Shaping a minibinder for a TIGR02453 family protein

The target is a TIGR02453 family protein from Pseudonocardiales: MRPLWNRTAPHSVQSAVFTTDATAFLSEIAADNTAAFFAAHRHRHAGALDAPLRDLAAALAEEFGPLRVLRPHRNRRFRPDLPPYRTDAGLVGADPPRAVLLSATAFTVSVGPWRFDRGQRARFRAAVDDELGALLDGWTVASPRLTGLPRGVRTDDPHLPLLRLDGLQVQRSWPVGDWLGTGEPLRRVRETWRAAGPVLRWLDRHVGPPDPVVPRPRPPAVPTVAEEPG

The starting design is a minibinder of 76 residues: MPNVLFYSDPFSSITIAVVENDDGTATVYILDADKGLVPDSADDVTEEEALAIFGPFDSFEEARAEAEEIARELFE

The site consists mostly of target loops, where arginines such as R77, R79 and R115 mix with the aromatic rings of F78 and W114 and a nonpolar patch around L70, V92 and L101. The binder meets it with four strands, a helix and their connecting loops.

All structures here, and the effect of every replacement, are computer predictions rather than measurements. Each round changes the best design so far, called the reference, and is compared with it.

Is the combination of P2->E, D9->Y and K35->V an upgrade over the starting design? No, it is predicted to be a large downgrade. Of these binder loop residues, P2 makes a backbone hydrogen bond to target R118, D9 grazes target W114, and K35 has no steady partner. The variant cannot be placed reliably on the target, so the cause is unclear. The starting design remains the reference.

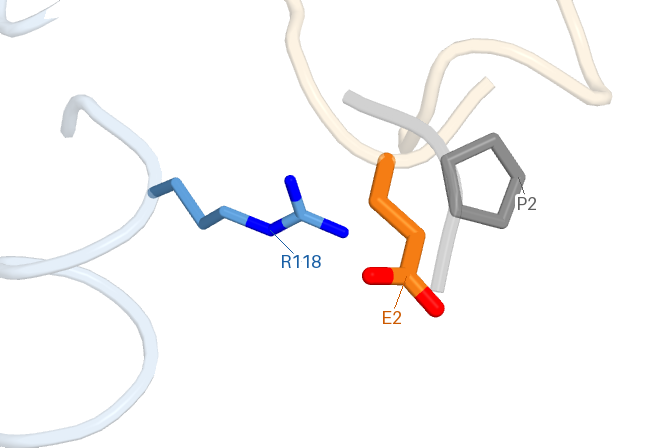
P2->E is shown near target R118, with the old side chain in gray, the new one in orange and the target in blue. Here and below, any dashes link polar atoms that lie close in one sampled model; the text goes by what most predictions agree on, which may be fewer bonds.

With F11->H and E61->D, would the binder hold the target more firmly? No, far less firmly, according to the prediction. Binder F11 reaches from a loop to target L70, R86, V92 and L101, while E61 on the helix only brushes target V214. No dependable pose emerges for the variant. A smaller, more polar histidine probably suits that greasy patch poorly, though it is not tested alone.

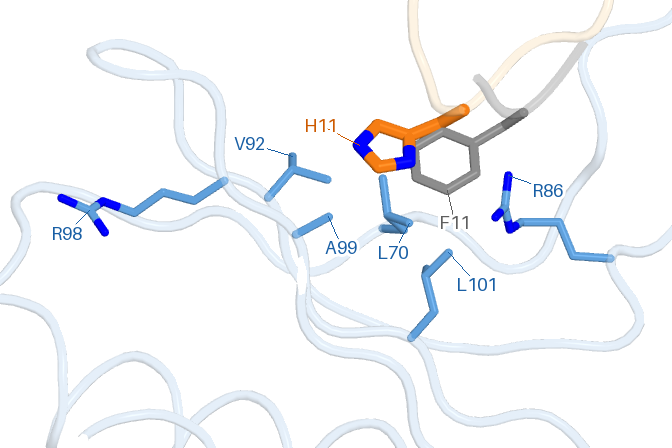
F11->H is shown among target residues including L70, R86, V92 and L101.

Are D9->V and G36->Y likely to strengthen binding? No, they are expected to weaken it greatly. Both are binder loop positions with little part in the interface beyond D9's light touch on target W114, and the variant's placement is uncertain. Contacts do not explain the loss. Aspartate and glycine often support tight turns, so the replacements may disturb the loops themselves.

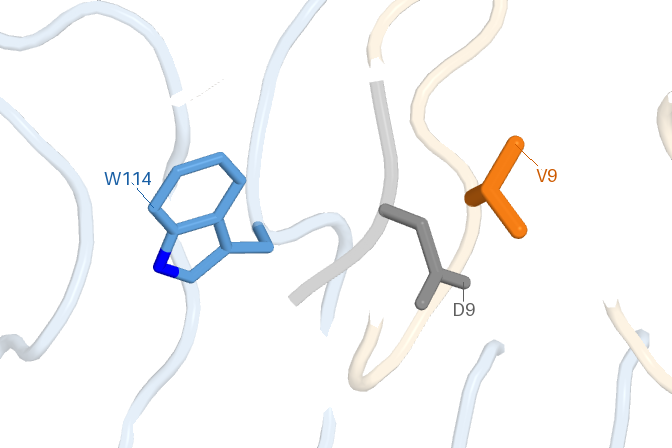
D9->V is shown beside target W114.

Does a variant with D32->F, I53->Y and F54->E hold on more tightly? Seemingly not; its predicted grip loosens sharply. On the reference's strands, D32 forms a salt bridge with target R79, I53 rests on target A226, and F54 lies against target F78. The new contacts cannot be trusted, but removing both the charge that pairs with an arginine and the ring that meets a ring offers plausible reasons for the decline.

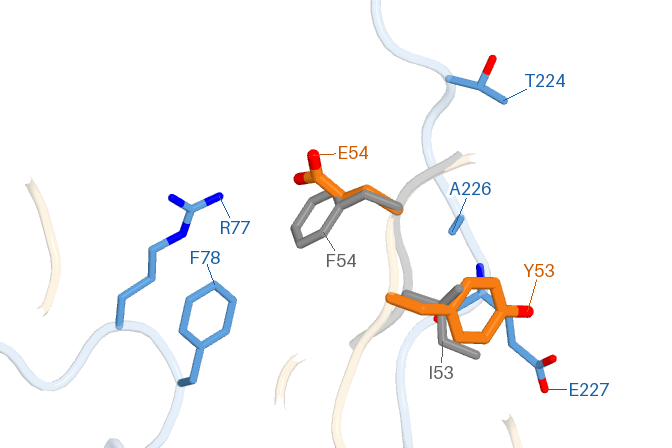
I53->Y and F54->E are laid onto the reference pose near target F78 and A226.

Is binding lost with A52->I, D58->W and E61->R? Yes, predicted binding declines steeply. Binder A52, on the fourth strand, sits against target F78, whereas loop residue D58 has no steady contact and helix residue E61 hardly reaches target V214. The variant finds no convincing pose. Isoleucine may be too bulky for the alanine's place, though the other replacements could contribute.

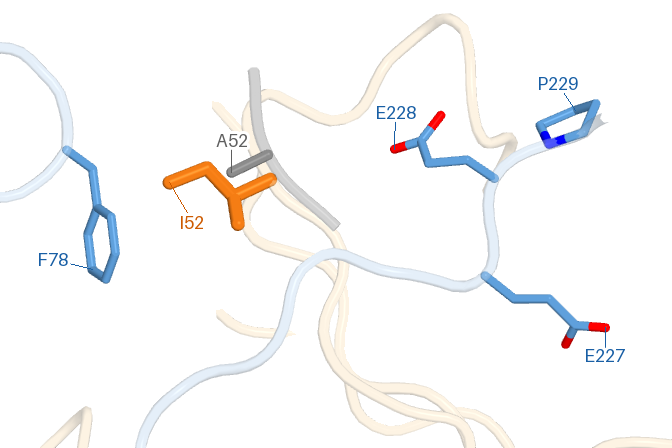
A52->I is shown with target F78, E227, E228 and P229.

Do F6->E, L37->R and E62->Y improve binding? No, they make modelled binding much worse. In the reference, F6 on the first strand leans on target R115, loop residue L37 meets target T147, and E62 on the helix pairs with target R218. The variant has no reliable placement. It gives up a ring and a salt-bridging acid and brings an arginine to an arginine-rich site, any of which might hurt.

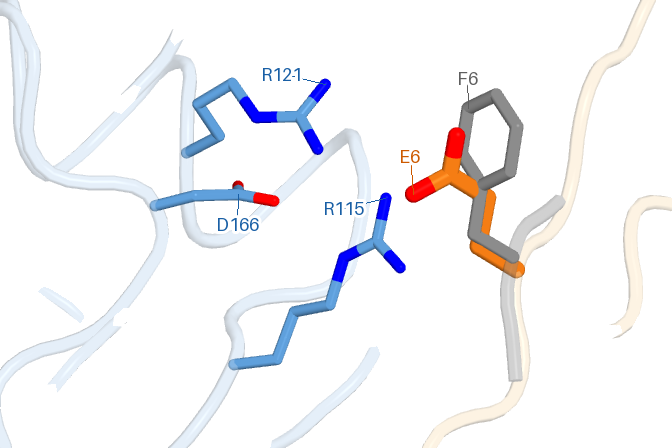
F6->E is laid onto the reference pose near target R115, R121 and D166.

Is F6->E an upgrade when paired with I53->F instead? No, it is a predicted downgrade, again without a trustworthy pose. These binder strand positions originally touch target R115 and A226, respectively. Two losses sharing F6->E suggest that R115 prefers a flat ring to an opposite charge here, although neither round isolates that replacement.

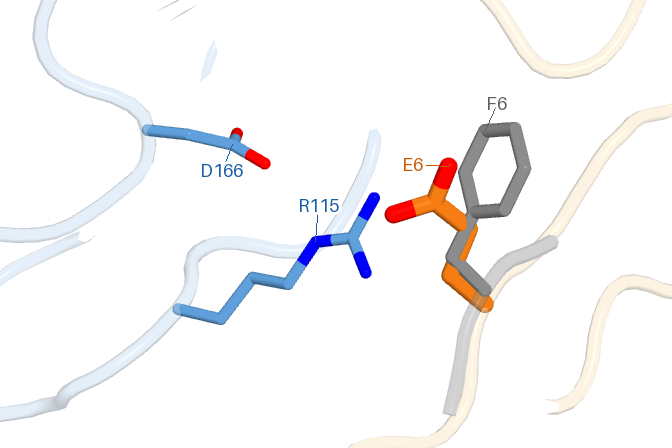
F6->E is overlaid on the reference pose beside target R115 and D166.

Would F11->I, K35->Y and F54->S make the binder hold more firmly? No, less firmly in the prediction. Binder K35 has no steady partner, but F11 covers the patch around target V92 and F54 meets target F78. Where the variant would sit is uncertain. Isoleucine keeps the greasy character without the ring's shape, and serine keeps neither, so poorer packing is a reasonable guess.

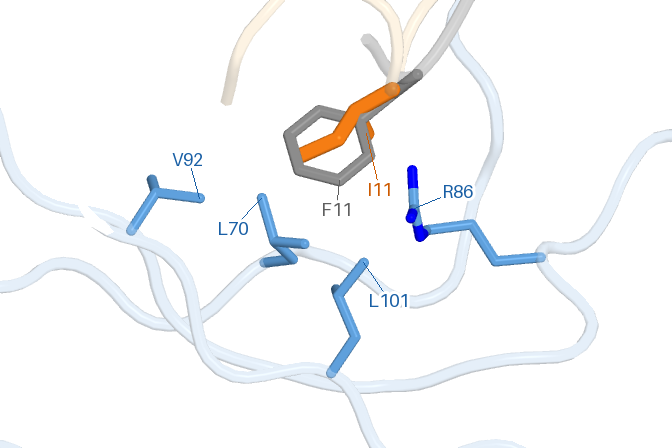
F11->I is shown with target L70, R86, V92 and L101.

Are L5->E and L74->M likely to strengthen binding? Yes, likely: the prediction improves. On the binder's helix, M74 lies against target N75 and F78 just as leucine does, and position 5 on the first strand has no steady contact before or after. Elsewhere, binder I14 gains contact with target F78, and binder V38 with target L146. Flexible methionine may fit more easily, or glutamate may complement the site's positive charge. Both replacements are carried forward in the new reference.

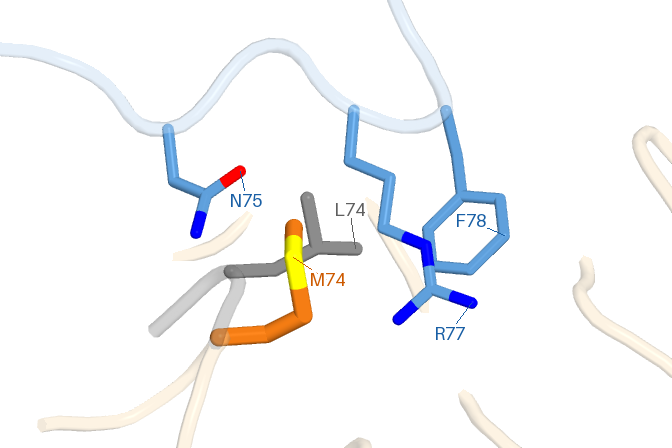
L74->M is shown with target N75, R77 and F78.

Does the variant with L37->Y, D44->T and F54->V hold on more tightly? Seemingly not; its computed grip is far looser. Binder loop position 37 trades a faint touch on target T147 for a hydrogen bond to R115, and position 44 stays out of contact. Valine at 54, however, no longer reaches target F78. The pose shifts, binder I14 also leaves F78, binder S8 loses R115, and binder K35 approaches the like charge of target R79. Together these changes probably outweigh the new bond.

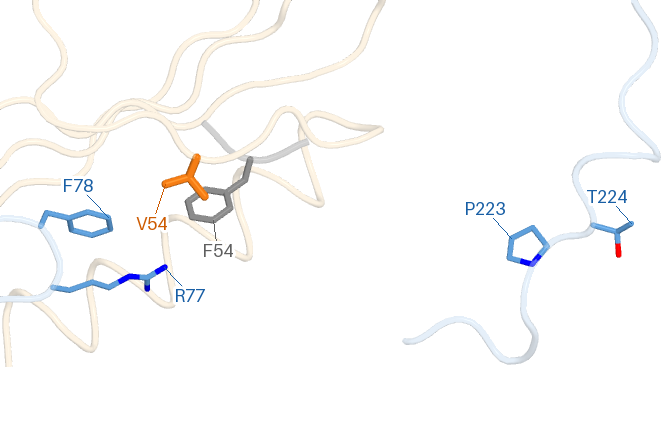
F54->V is shown with target R77, F78, P223 and T224.

Is binding lost with I53->F and E66->W? Yes, it is predicted to fall a long way. Binder strand position 53 goes from grazing target A226 to resting on E227, and the previously unengaged helix position 66 now meets target P219 and P220. Meanwhile, binder S8 loses target R115 and binder A52 loses target F78. Contact with the target's proline-rich tail seems a poor trade for contact at the center of the site.

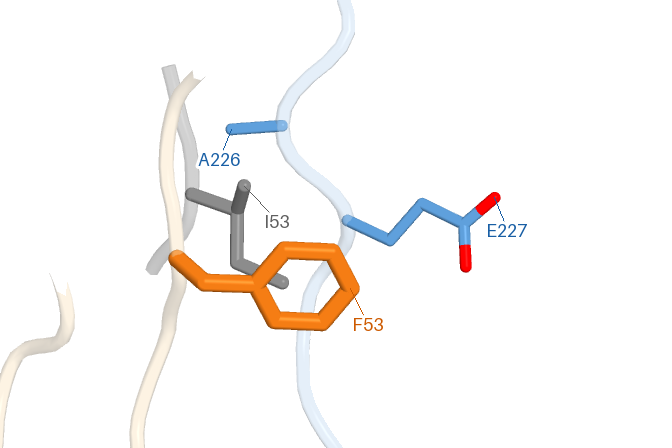
I53->F is shown beside target A226 and E227.

Do F11->M and L51->D improve binding? No, they make predicted binding far worse. In the reference, F11 nestles among target L70, V92, A99 and L101, and L51 on the fourth strand lies along target R79. The variant cannot be positioned with confidence. Methionine may not fill the ring's space, and aspartate, despite its charge, cannot copy leucine's nonpolar contact with an arginine.

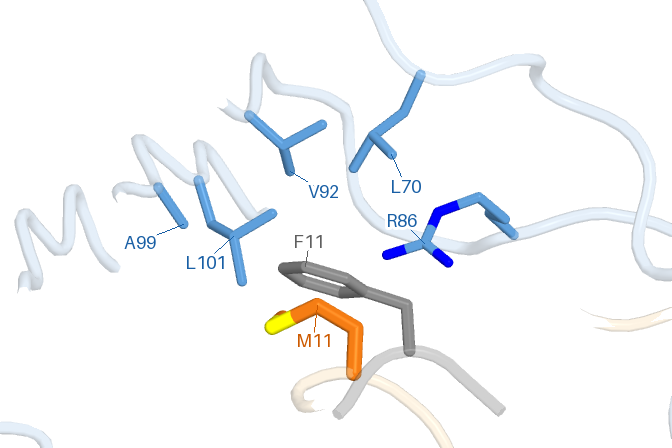
F11->M is laid onto the reference pose among target L70, R86, V92, A99 and L101.

Are P10->F, I30->L and E73->W an upgrade over the reference? No, they are a large predicted downgrade. Binder loop residue P10 rests on target W114, strand residue I30 touches target F78, and helix residue E73 has a backbone hydrogen bond to target N75 and a salt bridge to R77. With no reliable new pose, the blame cannot be assigned, but tryptophan cannot keep that salt bridge and losing proline may loosen the loop.

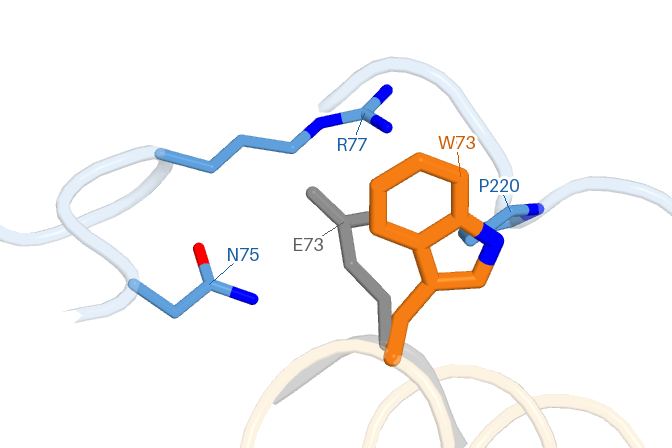
E73->W is shown with target N75, R77 and P220.

With V38->D, I70->E and E76->Q, would the binder hold more firmly? No, it is expected to hold about as firmly as before. Binder loop position 38 gives up packing against target P144, L146 and D166, keeping just a trace of contact with L146. Helix position 70 exchanges target F78 for a salt bridge to R77, and terminal position 76 goes from brushing target R68 to hydrogen bonding with it. Binder E5 also engages target D117 and R118, while binder D34 loses its salt bridge to target R79. Gains and losses appear to cancel, and the reference stays.

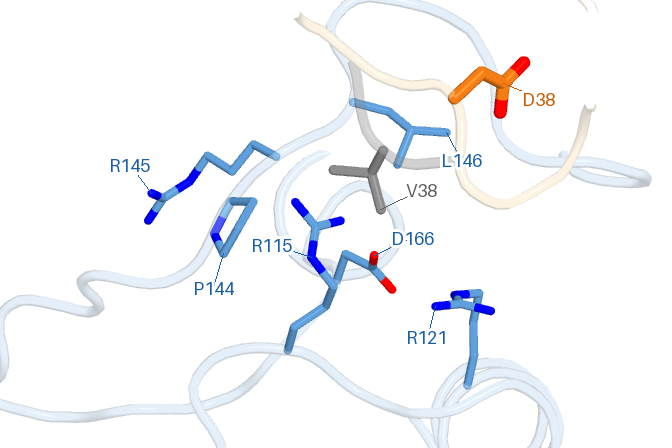
V38->D is shown among target residues including R115, P144, L146 and D166.

Are Y7->V and D9->M likely to strengthen binding? No, the computed effect is about neutral. Binder strand position 7, previously without a steady partner, now skims target R115, and loop position 9 still only grazes target W114. Binder V4 and E5 gain hydrogen bonds to target R121 and R118, but binder S8 loses its bond to R115 and binder F11 slips off target L70. This looks like another even trade, and neither replacement is kept.

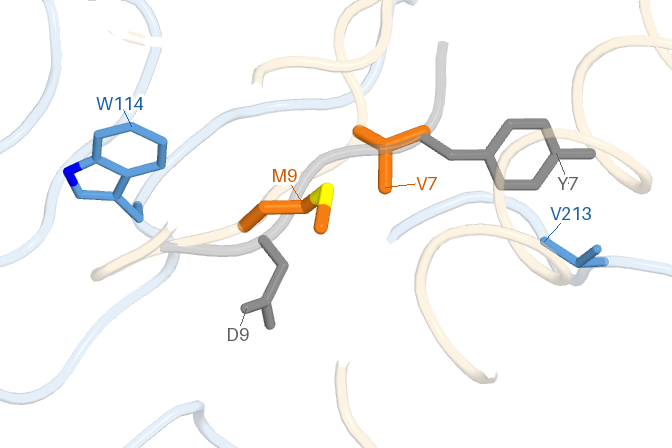
D9->M and Y7->V are shown with target W114 and V213.

Does the variant with D9->E and I70->V hold on more tightly? Seemingly not; its modelled grip loosens. Binder E9 loses the aspartate's slight contact with target W114, while V70 still meets target F78 from the helix. The pose shifts and binder V38 parts from target L146. These small differences do not clearly explain the decline.

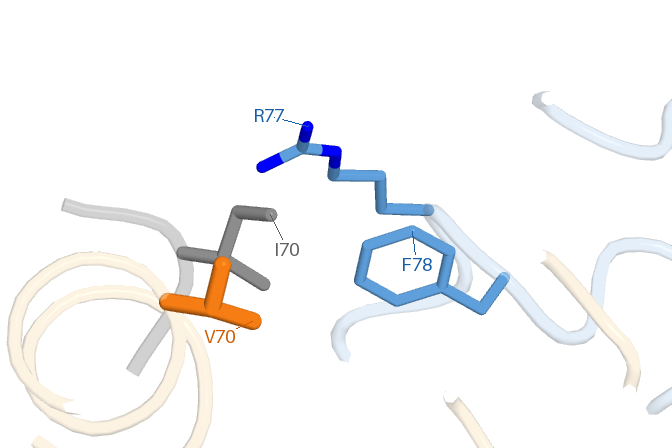
I70->V is shown beside target R77 and F78.

Is binding lost with F54->W and E73->D? Yes, predicted binding declines. Binder D73 keeps the links to target N75 and R77 and adds a hydrogen bond to N75. But where binder F54 sits snugly against target F78, tryptophan only brushes F78, V222 and T224. The larger ring is the likelier culprit, suggesting that shape matters here as well as aromatic character.

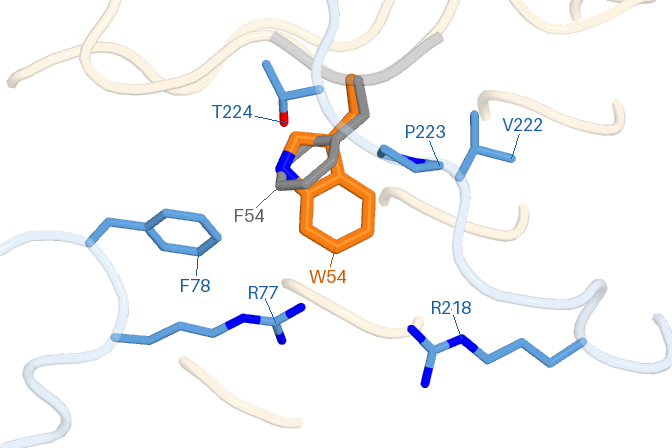
F54->W is shown among target residues including F78, V222 and T224.

Do S13->G, V38->Y and D40->E improve binding? Yes, by a large predicted margin. All three lie in binder loops. Where serine hardly touches target R79 and L82, G13 makes a backbone hydrogen bond to R79, perhaps helped by glycine's freedom to bend. Y38 keeps contact with target P144 and exchanges L146 and D166 for R115, whose flat charged group suits an aromatic ring. The longer E40 retains the salt bridge to target R125, reaches L146 and hydrogen bonds to the backbone of R151.

The pose shifts, bringing binder I14 against target R79 and binder E76 against target L70, while binder F11 leaves target A99. No single replacement can claim the gain, and all three enter the reference.

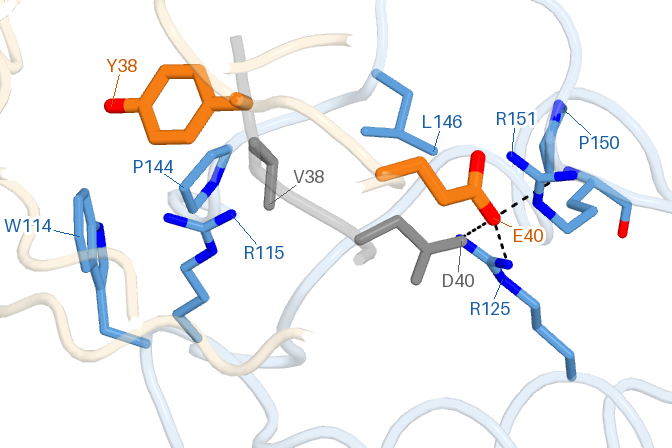
V38->Y and D40->E are shown among target residues including R115, R125, P144, L146 and R151.

The best design overall carries L5->E, S13->G, V38->Y, D40->E and L74->M. It has a confidently modelled interface and is predicted to bind far better than the start: MPNVEFYSDPFSGITIAVVENDDGTATVYILDADKGLYPESADDVTEEEALAIFGPFDSFEEARAEAEEIAREMFE

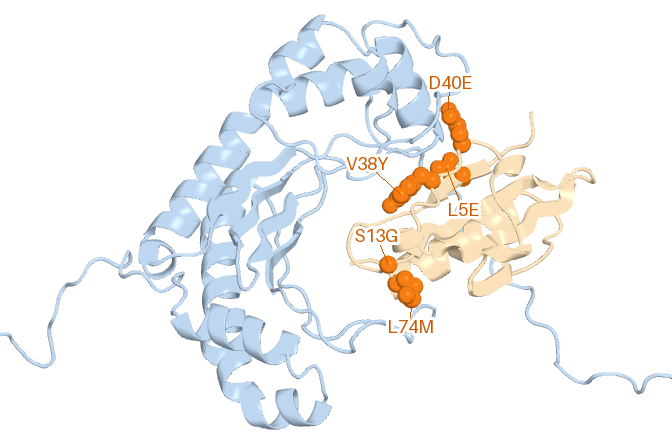
The final complex is shown with the target in pale blue, the binder in pale orange and the side chains that differ from the start as orange spheres.

For this target, the predictions favor well-fitted nonpolar side chains in two places. Binder F11 covers target L70, V92 and L101, while binder I14, I30, A52, F54, I70 and M74 surround target F78. Phenylalanine looks best at 11 and 54: every variant replacing either fares worse, though always alongside other changes.

The predictions also favor matching each target arginine with its own kind of partner. Target R115 takes the rings of binder F6 and Y38 and a hydrogen bond from S8, with binder P10 resting on neighboring W114. Others take acids: binder D32 and D34 pair with target R79, E40 with R125, E69 with R216, E73 with R77, and E76 with R68. The favored design also has glycine at 13, bonding to target R79, and glutamate at 5, against target D117 and R118.

The changes to avoid, by these predictions, include swapping binder F6 or L51 for an acid just because an arginine is near, putting large rings in place of the acids at 32 and 73, and reaching for the target's tail at the expense of contact with its F78 and R115.